# Replacements in a nanobody directed at dihydrofolate reductase

The nanobody covered a surface of dihydrofolate reductase formed by two exposed loops and an adjoining cleft, which was walled by helices and floored by β-strands. All structures and binding changes described here were predicted computationally rather than observed in experiments.

Target sequence: MNLTIIAAISKNNVIGKYGEIPWYIPEDIKRFKDITFNHPVIMGRKTYESLSEKFKPLPGRKNIVLSNTLNEQSGIYLARNIEQAIGFTDNKDSFIIGGGEIYKKFLPFSNKLEITRVNQNVFGDILFPEINFSEWDLINREDRGFYSFLTYLRKNQQF

Starting nanobody sequence: QVQLQESGGGLVQPGGSLRLSCAASGFTFSDYWMSWVRQAPGEGREWVSTIYGGGGTTYYADSVEGRFTIARDNVKNTLYLLMDSLKSDDTAVYYCARIHRLVIDPDSGYWGQGTQVTVSS

Backbone model:
């Protein structure tokens, strides 16, 4: 069972804000859908609320929203803490889809990274958490010029 | 409800100039990156330019850098694209947009209806 962070990250580690991004890469939007479809997805409240009404909740995916302030509503699994959110995955391969606080909270629990590296520096307030890449193996790389798709697996760790 | 309305398109000669405007409502305009995206006939949508919510930082596609200027007025909630030295390759429908990574939906209210720019060859 994999808990995978899926993110698009600028050269200087900017990830956007509330699901919104300063670049337009249609292949990445399609890749996000293709990879996550039929899997649980974990997101923060602001990311969930950023979805248009047509796509709220994200179709074909079990939507798990981590929030202390959101009221229960149909179509989502509302988690109040990390343990509860992971429990809602029902031990299935699942994806962490943002935003920045959610990536930070779930990085210690994740064993796989699906990164779109956008080869452009952008200004933004929300950064992807710092990654100690000595803990991760790059297992796939697909270059597209101004962006690349990178897949990392966490190395075996002895704790 | 998020609304974006473009205006200012038209027919122009090569080497000419146009200013596009996008009126925004239904959200706190200054909190968001705003982008211009264009679509030439028979082609996919192509990113043109993005401006940060604070207004000072701008980004351009290589094809337009040096010719186009993106700007915003956070008091009037208006996004601009100043287009100089226009070429036939710039002929397209120009959309004002807030780009979301998780969904693509021109009808979601994150994209305007577009304004046609035609540069005669």
């Amino acid at each position: 069972m994999n808990l995978t962070i899926i993110a698009a990250i600028s050269k200087n580690n900017v990830i956007g804000k509330y699901g919104e991004i300063p670049w337009y890469i249609p292949e990445d939007i399609k890749r996000f859908k293709d990879i996550t479809f039929n899997h649980p997805v974990i997101m923060g409240r602001k990311t969930y609320e950023s979805l248009s009404e047509k796509f709220k909740p994200l179709p074909g995916r079990k939507n798990i929203v981590l929030s202390n302030t959101l009221n229960e509503q149909s179509g989502i699994y509302l988690a109040r803490n990390i343990e509860q959110a992971i429990g809602f995955t029902d031990n299935k391969d699942s994806f962490i889809i943002g935003g920045g606080e959610i990536y930070k909270k779930f990085l210690p629990f994740s064993n796989k990274l699906e990164i779109t590296r956008v080869n452009q520096n952008v200004f933004g307030d929300i950064l992807f958490p710092e990654i100690n890449f000595s803990e991760w193996d790059l297992i796939n790389r697909e270059d597209r010029g101004f962006y690349s798709f990178l897949t990392y697996l966490r190395k075996n760790q002895q704790f | 409800q998020v609304q974006l309305q473009e205006s200012g398109g038209g027919l122009v000669q090569p080497g000419g100039s146009l200013r596009l405007s996008c009126a925004a409502s239904g959200f706190t305009f200054s909190d968001y990156w705003m982008s211009w995206v264009r679509q030439a006939p028979g082609e996919g949508r192509e990113w043109v330019s993005t401006i940060y919510g604070g207004g000072g930082t701008t980004y351009y596609a290589d094809s337009v850098e040096g010719r186009f200027t993106i700007a915003r007025d956070n008091v009037k909630n208006t996004l601009y694209l100043l287009m100089d030295s226009l070429k036939s390759d710039d002929t397209a429908v120009y959309y004002c947009a807030r780009i979301h990574r998780l969904v693509i939906d021109p009808d979601s209210g994150y994209w305007g209806q577009g304004t046609q720019v035609t540069v005669s060859s």

Residues were numbered sequentially along each chain, without an antibody numbering scheme. Each design was built on and compared with the reference, the best nanobody so far.

## Y52→I and D105→T

In CDR2, Y52 lay against target F123 and hydrogen-bonded to D125. In CDR3, D105 formed a salt bridge with target K54 and touched F55. The substitutions were predicted to reduce affinity greatly. The complex could not be modelled reliably, so contacts offered no explanation.

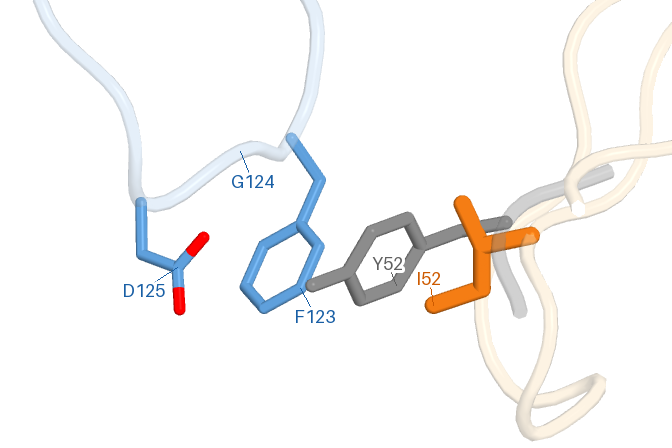
Y52→I near target F123, G124 and D125, with the old side chain gray, the new one orange and target residues blue. Throughout, dashed lines are the polar contacts of just the one model drawn; the text follows the consensus of the predictions, so the two can differ.

## L102→F and I104→P

Within CDR3, L102 contacted target F32 and L51 in the cleft, and I104 touched target I29. Introducing both replacements raised predicted affinity, and this design became the reference. F102 kept leucine's partners and added target G19, T47 and I97, while P104 met target F55. The larger ring probably filled the cleft better, although proline may also have contributed by stiffening the loop.

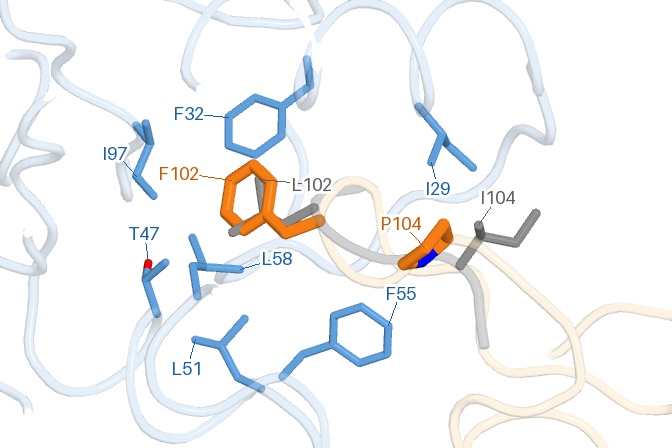
L102→F and I104→P among target I29, F32, T47, L51, F55 and I97.

## W33→M and H100→N

W33 in CDR1 covered target E20, I21 and P22 and hydrogen-bonded to the F123 backbone. H100 in CDR3 touched target G19 and E20 and hydrogen-bonded to S50. Modelled binding strength seemed level with the reference, which was retained. M33 still covered target I21 and P22, N100 bonded to target S50, and binder Y52 took over the F123 backbone bond, perhaps compensating for the missing indole.

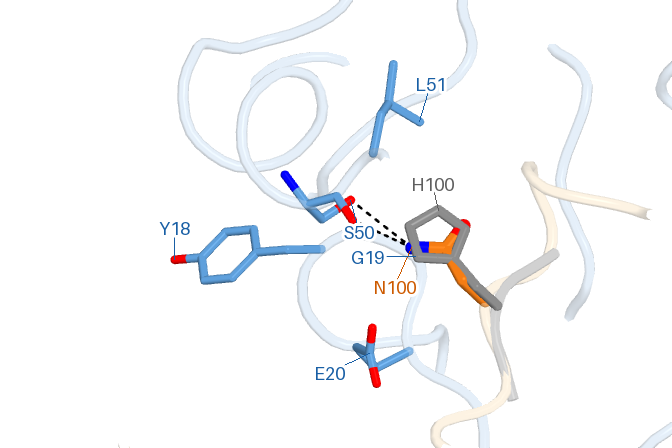
H100→N beside target G19, E20 and S50.

## W33→A and Y52→L

W33 spanned target E20 to P22 and bonded to F123, while Y52 engaged target F123 and D125. These substitutions sharply reduced predicted affinity. A33 only grazed target I21, and L52 scarcely reached target P22 and F123. Removing both aromatic side chains probably left the two target loops poorly covered.

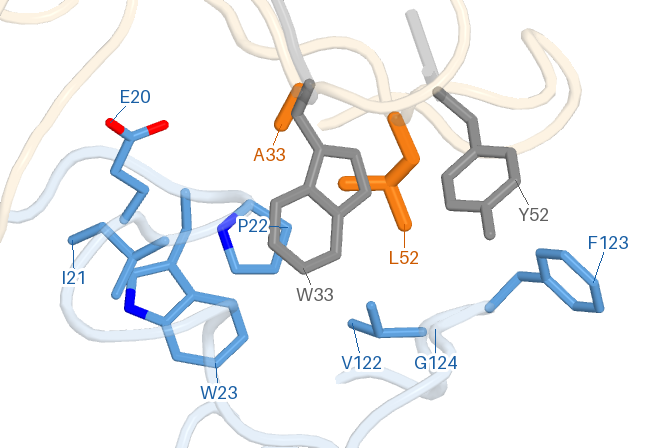
W33→A and Y52→L facing target E20, I21, P22 and F123.

## T57→G and S108→G

T57 in CDR2 brushed target F123, while S108 in CDR3 touched target F55 and bonded through its backbone to S52. Introducing the glycines raised computed affinity, and both were carried forward. G57 remained marginal, G108 had no lasting contact, and binder H100 gained a bond to the target S50 backbone. Added backbone freedom may have helped, but other contacts were lost and the cause remained unclear.

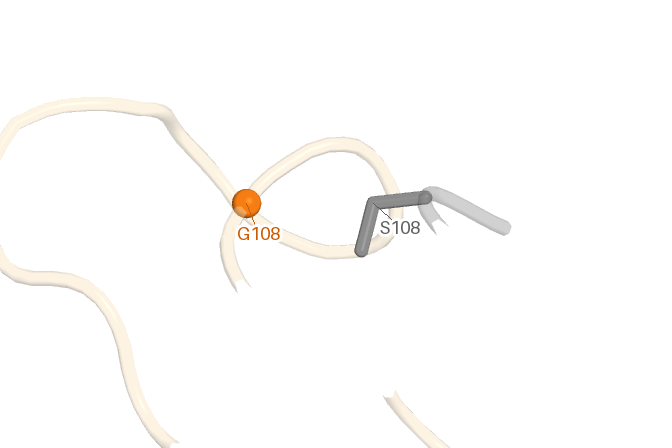
S108→G, with the old binder laid onto the new pose and no target residue close enough to draw.

## F102→A and V103→Y

F102 occupied the cleft, and its neighbour V103 rested on target F55. Predicted binding seemed far weaker than for the reference. A102 reached only target F32, whereas the new tyrosine touched target L51 and F55 and bonded to the S50 and S52 backbones. These additions apparently could not offset the vacated cleft.

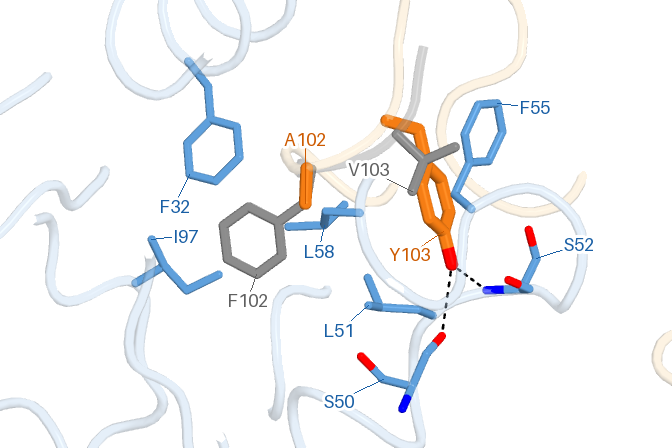
F102→A and V103→Y with target F32, S50, L51, S52 and F55.

## I99→Y and P104→W

I99 in CDR3 paired backbones with target I21 and nestled against I21 and Y24, while P104 lightly touched target I29 and F55. The substitutions greatly reduced modelled affinity. W104 reached target I6, A7, D28 and F32, Y99 exchanged the I21 bond for one to target W23, and the nanobody shifted. Framework R45 and W47 lost target Y24, suggesting that the added bulk disturbed the wider fit.

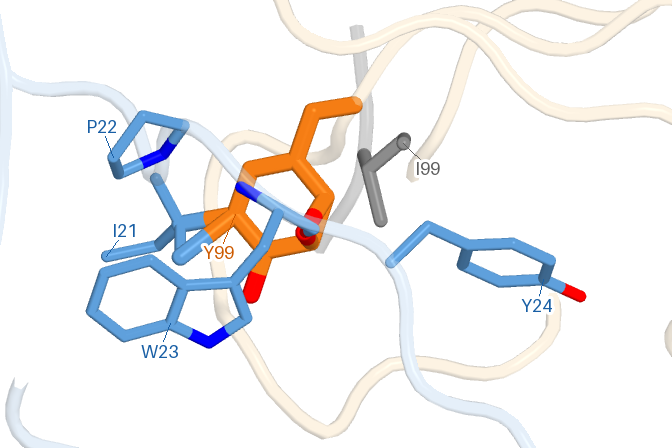
I99→Y beside target I21, P22, W23 and Y24.

## W33→Q and F102→L

In this reference W33 also covered target G16 and K17, and F102 reached target T47 and I97. Introducing this pair lowered predicted affinity substantially. Q33 retained only target P22, and L102 only target F32 and L51, so the likely cost was less buried surface at both sites.

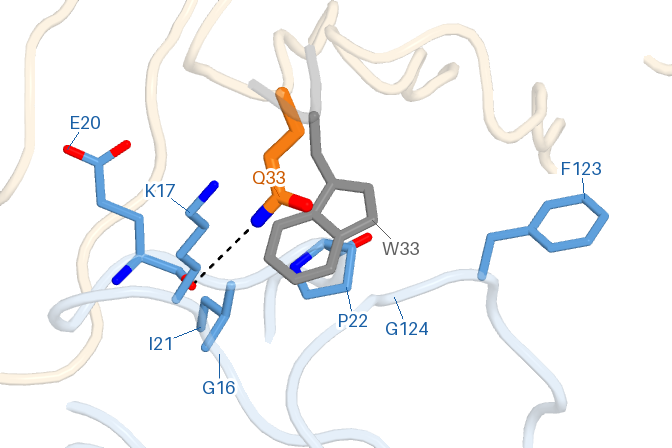
W33→Q with target G16, K17, E20, I21, P22 and F123.

## H100→I and D105→M

H100 hydrogen-bonded to both the side chain and backbone of target S50, and D105 now bonded to target Y24. Computed binding strength fell far below that of the reference. I100 made only glancing contacts, and M105 touched Y24 without a hydrogen bond. Polar groups seemed to matter at one or both positions.

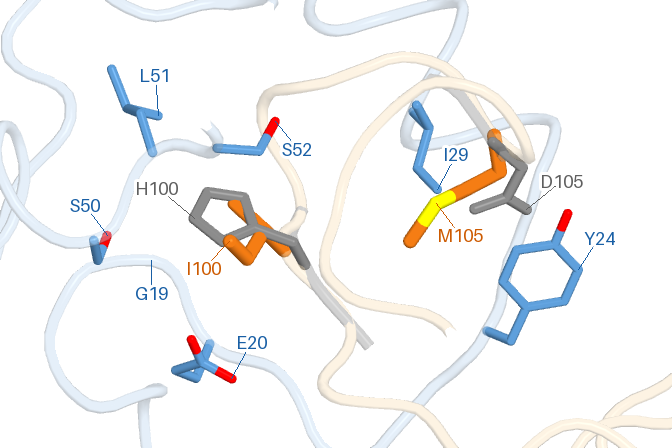
H100→I and D105→M near target G19, Y24, I29 and S50.

## Y52→W, R101→L and D107→Q

Y52 bonded to target D125. In CDR3, R101 reached target A7 and A8 and formed a salt bridge with D28, while D107 formed another with target K54. The three substitutions reduced predicted affinity. W52 lay along target F123 to D125 without the hydrogen bond. L101 kept its backbone bond to target G19, and Q107 still touched target K54, but both salt bridges were gone, plausibly contributing to the decline.

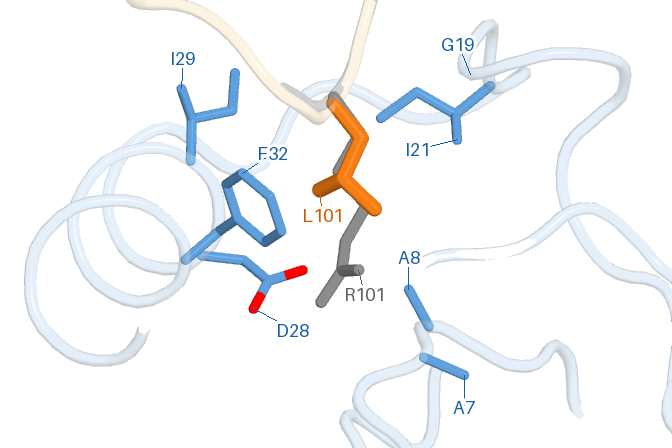
R101→L among target A7, A8, G19, I21 and D28.

## W33→V and F102→Y

W33 bridged the two target loops, and F102 sat among target F32, L51 and I97. Introducing these replacements lowered expected affinity. Y102 preserved the ring's contacts and added a bond to the target I97 backbone, whereas V33 touched only target P22. Lost loop coverage was the likelier cause, although burying a hydroxyl could also have been costly.

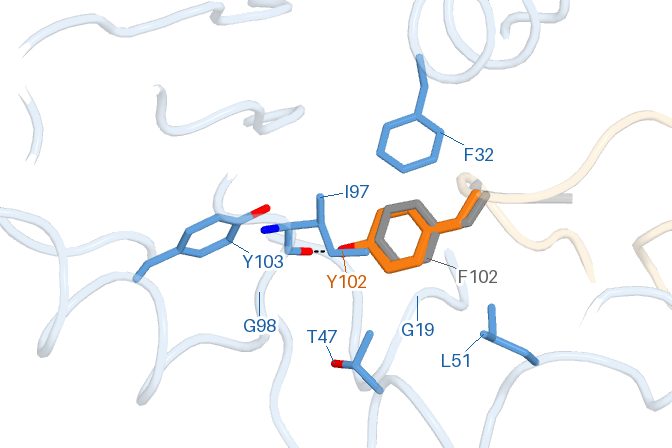
F102→Y surrounded by target G19, F32, T47, L51 and I97.

## S35→T, Y52→H and Y59→T

S35 in CDR1 had no stable target contact, and Y52 engaged target F123 and D125. Y59 in CDR2 touched target Q120 and V122 and bonded to the F123 backbone. Predicted binding seemed stronger than for the reference, which this design replaced. T35 remained out of contact, H52 kept target F123, and T59 kept target V122. Both tyrosine hydrogen bonds disappeared, but framework W47 gained target W23, Q120 and F146. Smaller CDR2 side chains may have let the framework settle closer.

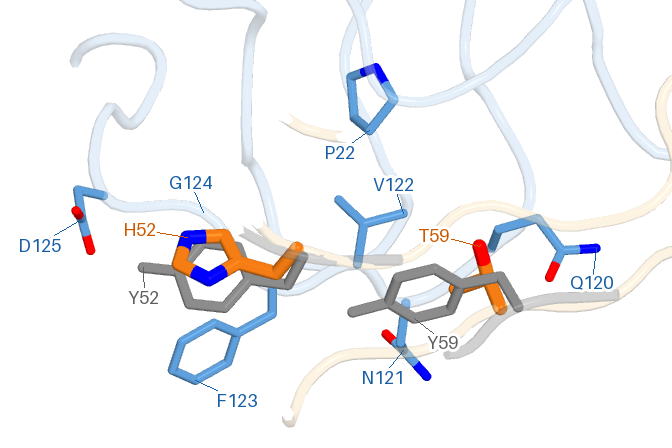
Y59→T and Y52→H near target Q120, V122, F123 and D125.

## D31→G and I99→N

D31 in CDR1 had no persistent partner, whereas I99 lay against target I21 and Y24. The substitutions reduced computed affinity. G31 stayed clear of the target, and N99 kept isoleucine's contacts while adding a bond to the target W23 backbone. That bond may not have repaid the cost of stripping water from an amide in a nonpolar patch.

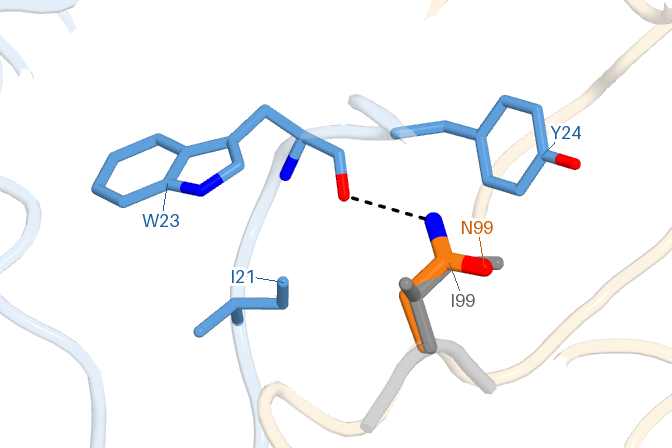
I99→N beside target I21, W23 and Y24.

## F102→W and D107→N

F102 filled the cleft, and D107 paired with target K54 and touched F55. Introducing both replacements lowered modelled affinity. W102 contacted only target F32 and I97, and N107 held no steady contact. An oversized ring, the lost salt bridge or both could have been responsible.

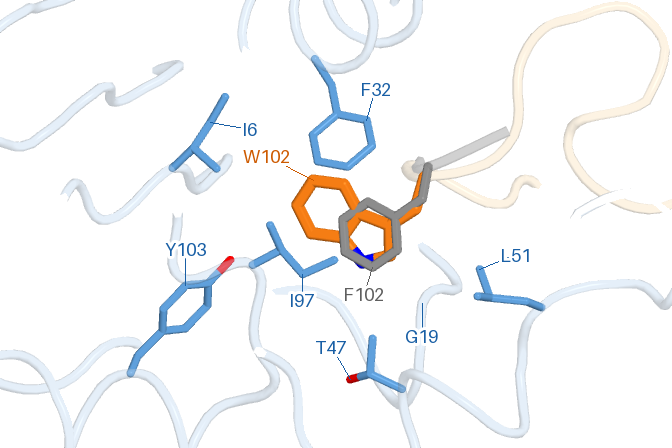
F102→W among target F32, T47, L51 and I97.

## I99→Y, H100→V and R101→V

These consecutive CDR3 residues supplied bonds to target I21, G19 and S50, along with the D28 salt bridge. Predicted binding seemed far weaker than for the reference. No dependable binding geometry emerged, leaving the structural cause unresolved.

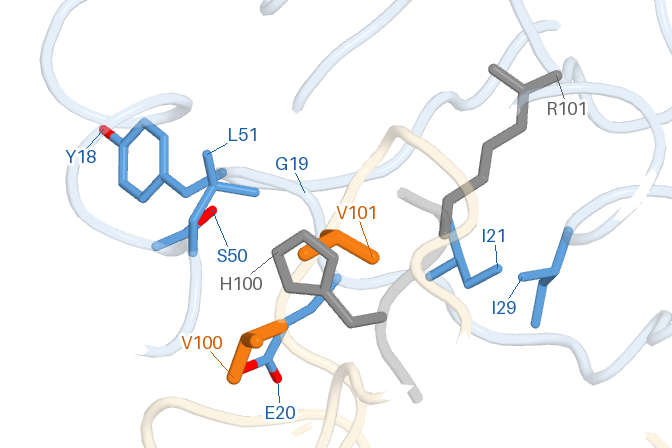
R101→V and H100→V, laid onto the earlier design's pose, near target G19, E20, I21 and S50.

## H100→N and D107→E

H100 hydrogen-bonded to target G19 and S50, and D107 paired with target K54. The substitutions were about neutral for predicted affinity and were not carried forward. N100 retained a bond to target S50, again suggesting that asparagine could stand in for histidine. E107 touched target F55 without the salt bridge, which therefore appeared dispensable here.

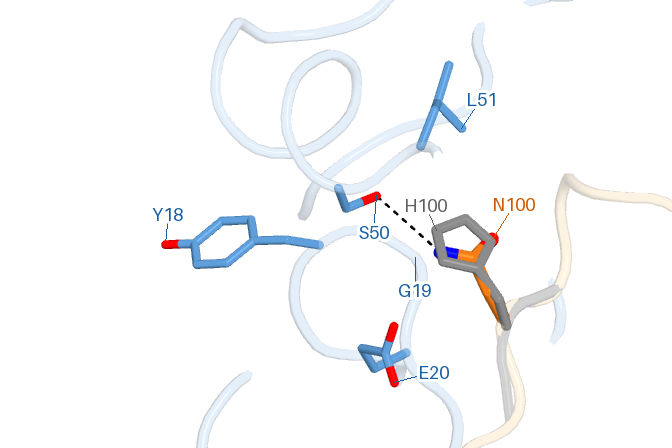
H100→N with target Y18, G19, E20, S50 and L51.

## The best design and the target's preferences

The best design combined S35→T, Y52→H, T57→G, Y59→T, L102→F, I104→P and S108→G. Its interface was modelled with confidence, and its predicted binding was far better than that of the starting nanobody.

Final sequence: QVQLQESGGGLVQPGGSLRLSCAASGFTFSDYWMTWVRQAPGEGREWVSTIHGGGGGTTYADSVEGRFTIARDNVKNTLYLLMDSLKSDDTAVYYCARIHRFVPDPDGGYWGQGTQVTVSS

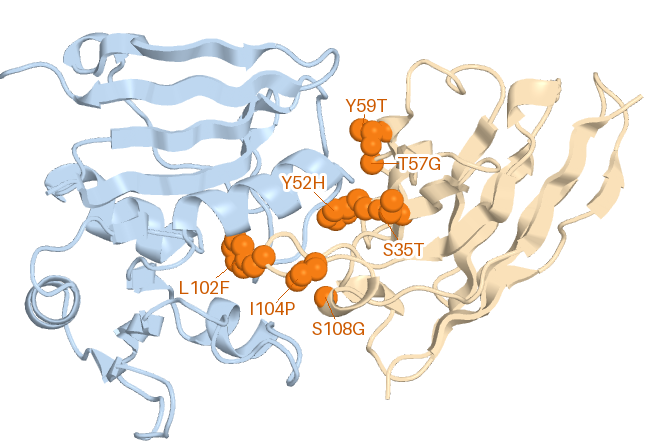
The final complex, with the target pale blue, the binder pale orange and side chains differing from the start as orange spheres.

Because replacements always came in groups, preferences at single positions remained inferences. CDR3 carried much of the interface. There the predictions favored nonpolar I99 against target I21 and Y24, histidine or asparagine at position 100 to bond with target S50, positively charged R101 opposite target D28, and a phenyl ring at position 102 in the cleft.

Elsewhere they favored a large nonpolar residue at position 33 over target I21 and P22, namely tryptophan or possibly methionine, and framework V37, R45, W47 and W111 around target Y24. The smaller H52 and T59 suited the target's V122–F123 loop in combination, and P104, G57 and G108 accompanied gains.

The predictions disfavored designs with small or polar residues at position 33, aliphatic residues at 52, 100 or 101, tyrosine or asparagine at 99, tryptophan at 104, or anything smaller or bulkier than phenylalanine at 102. Extra hydrogen bonds did not appear to make up for a poorer fit.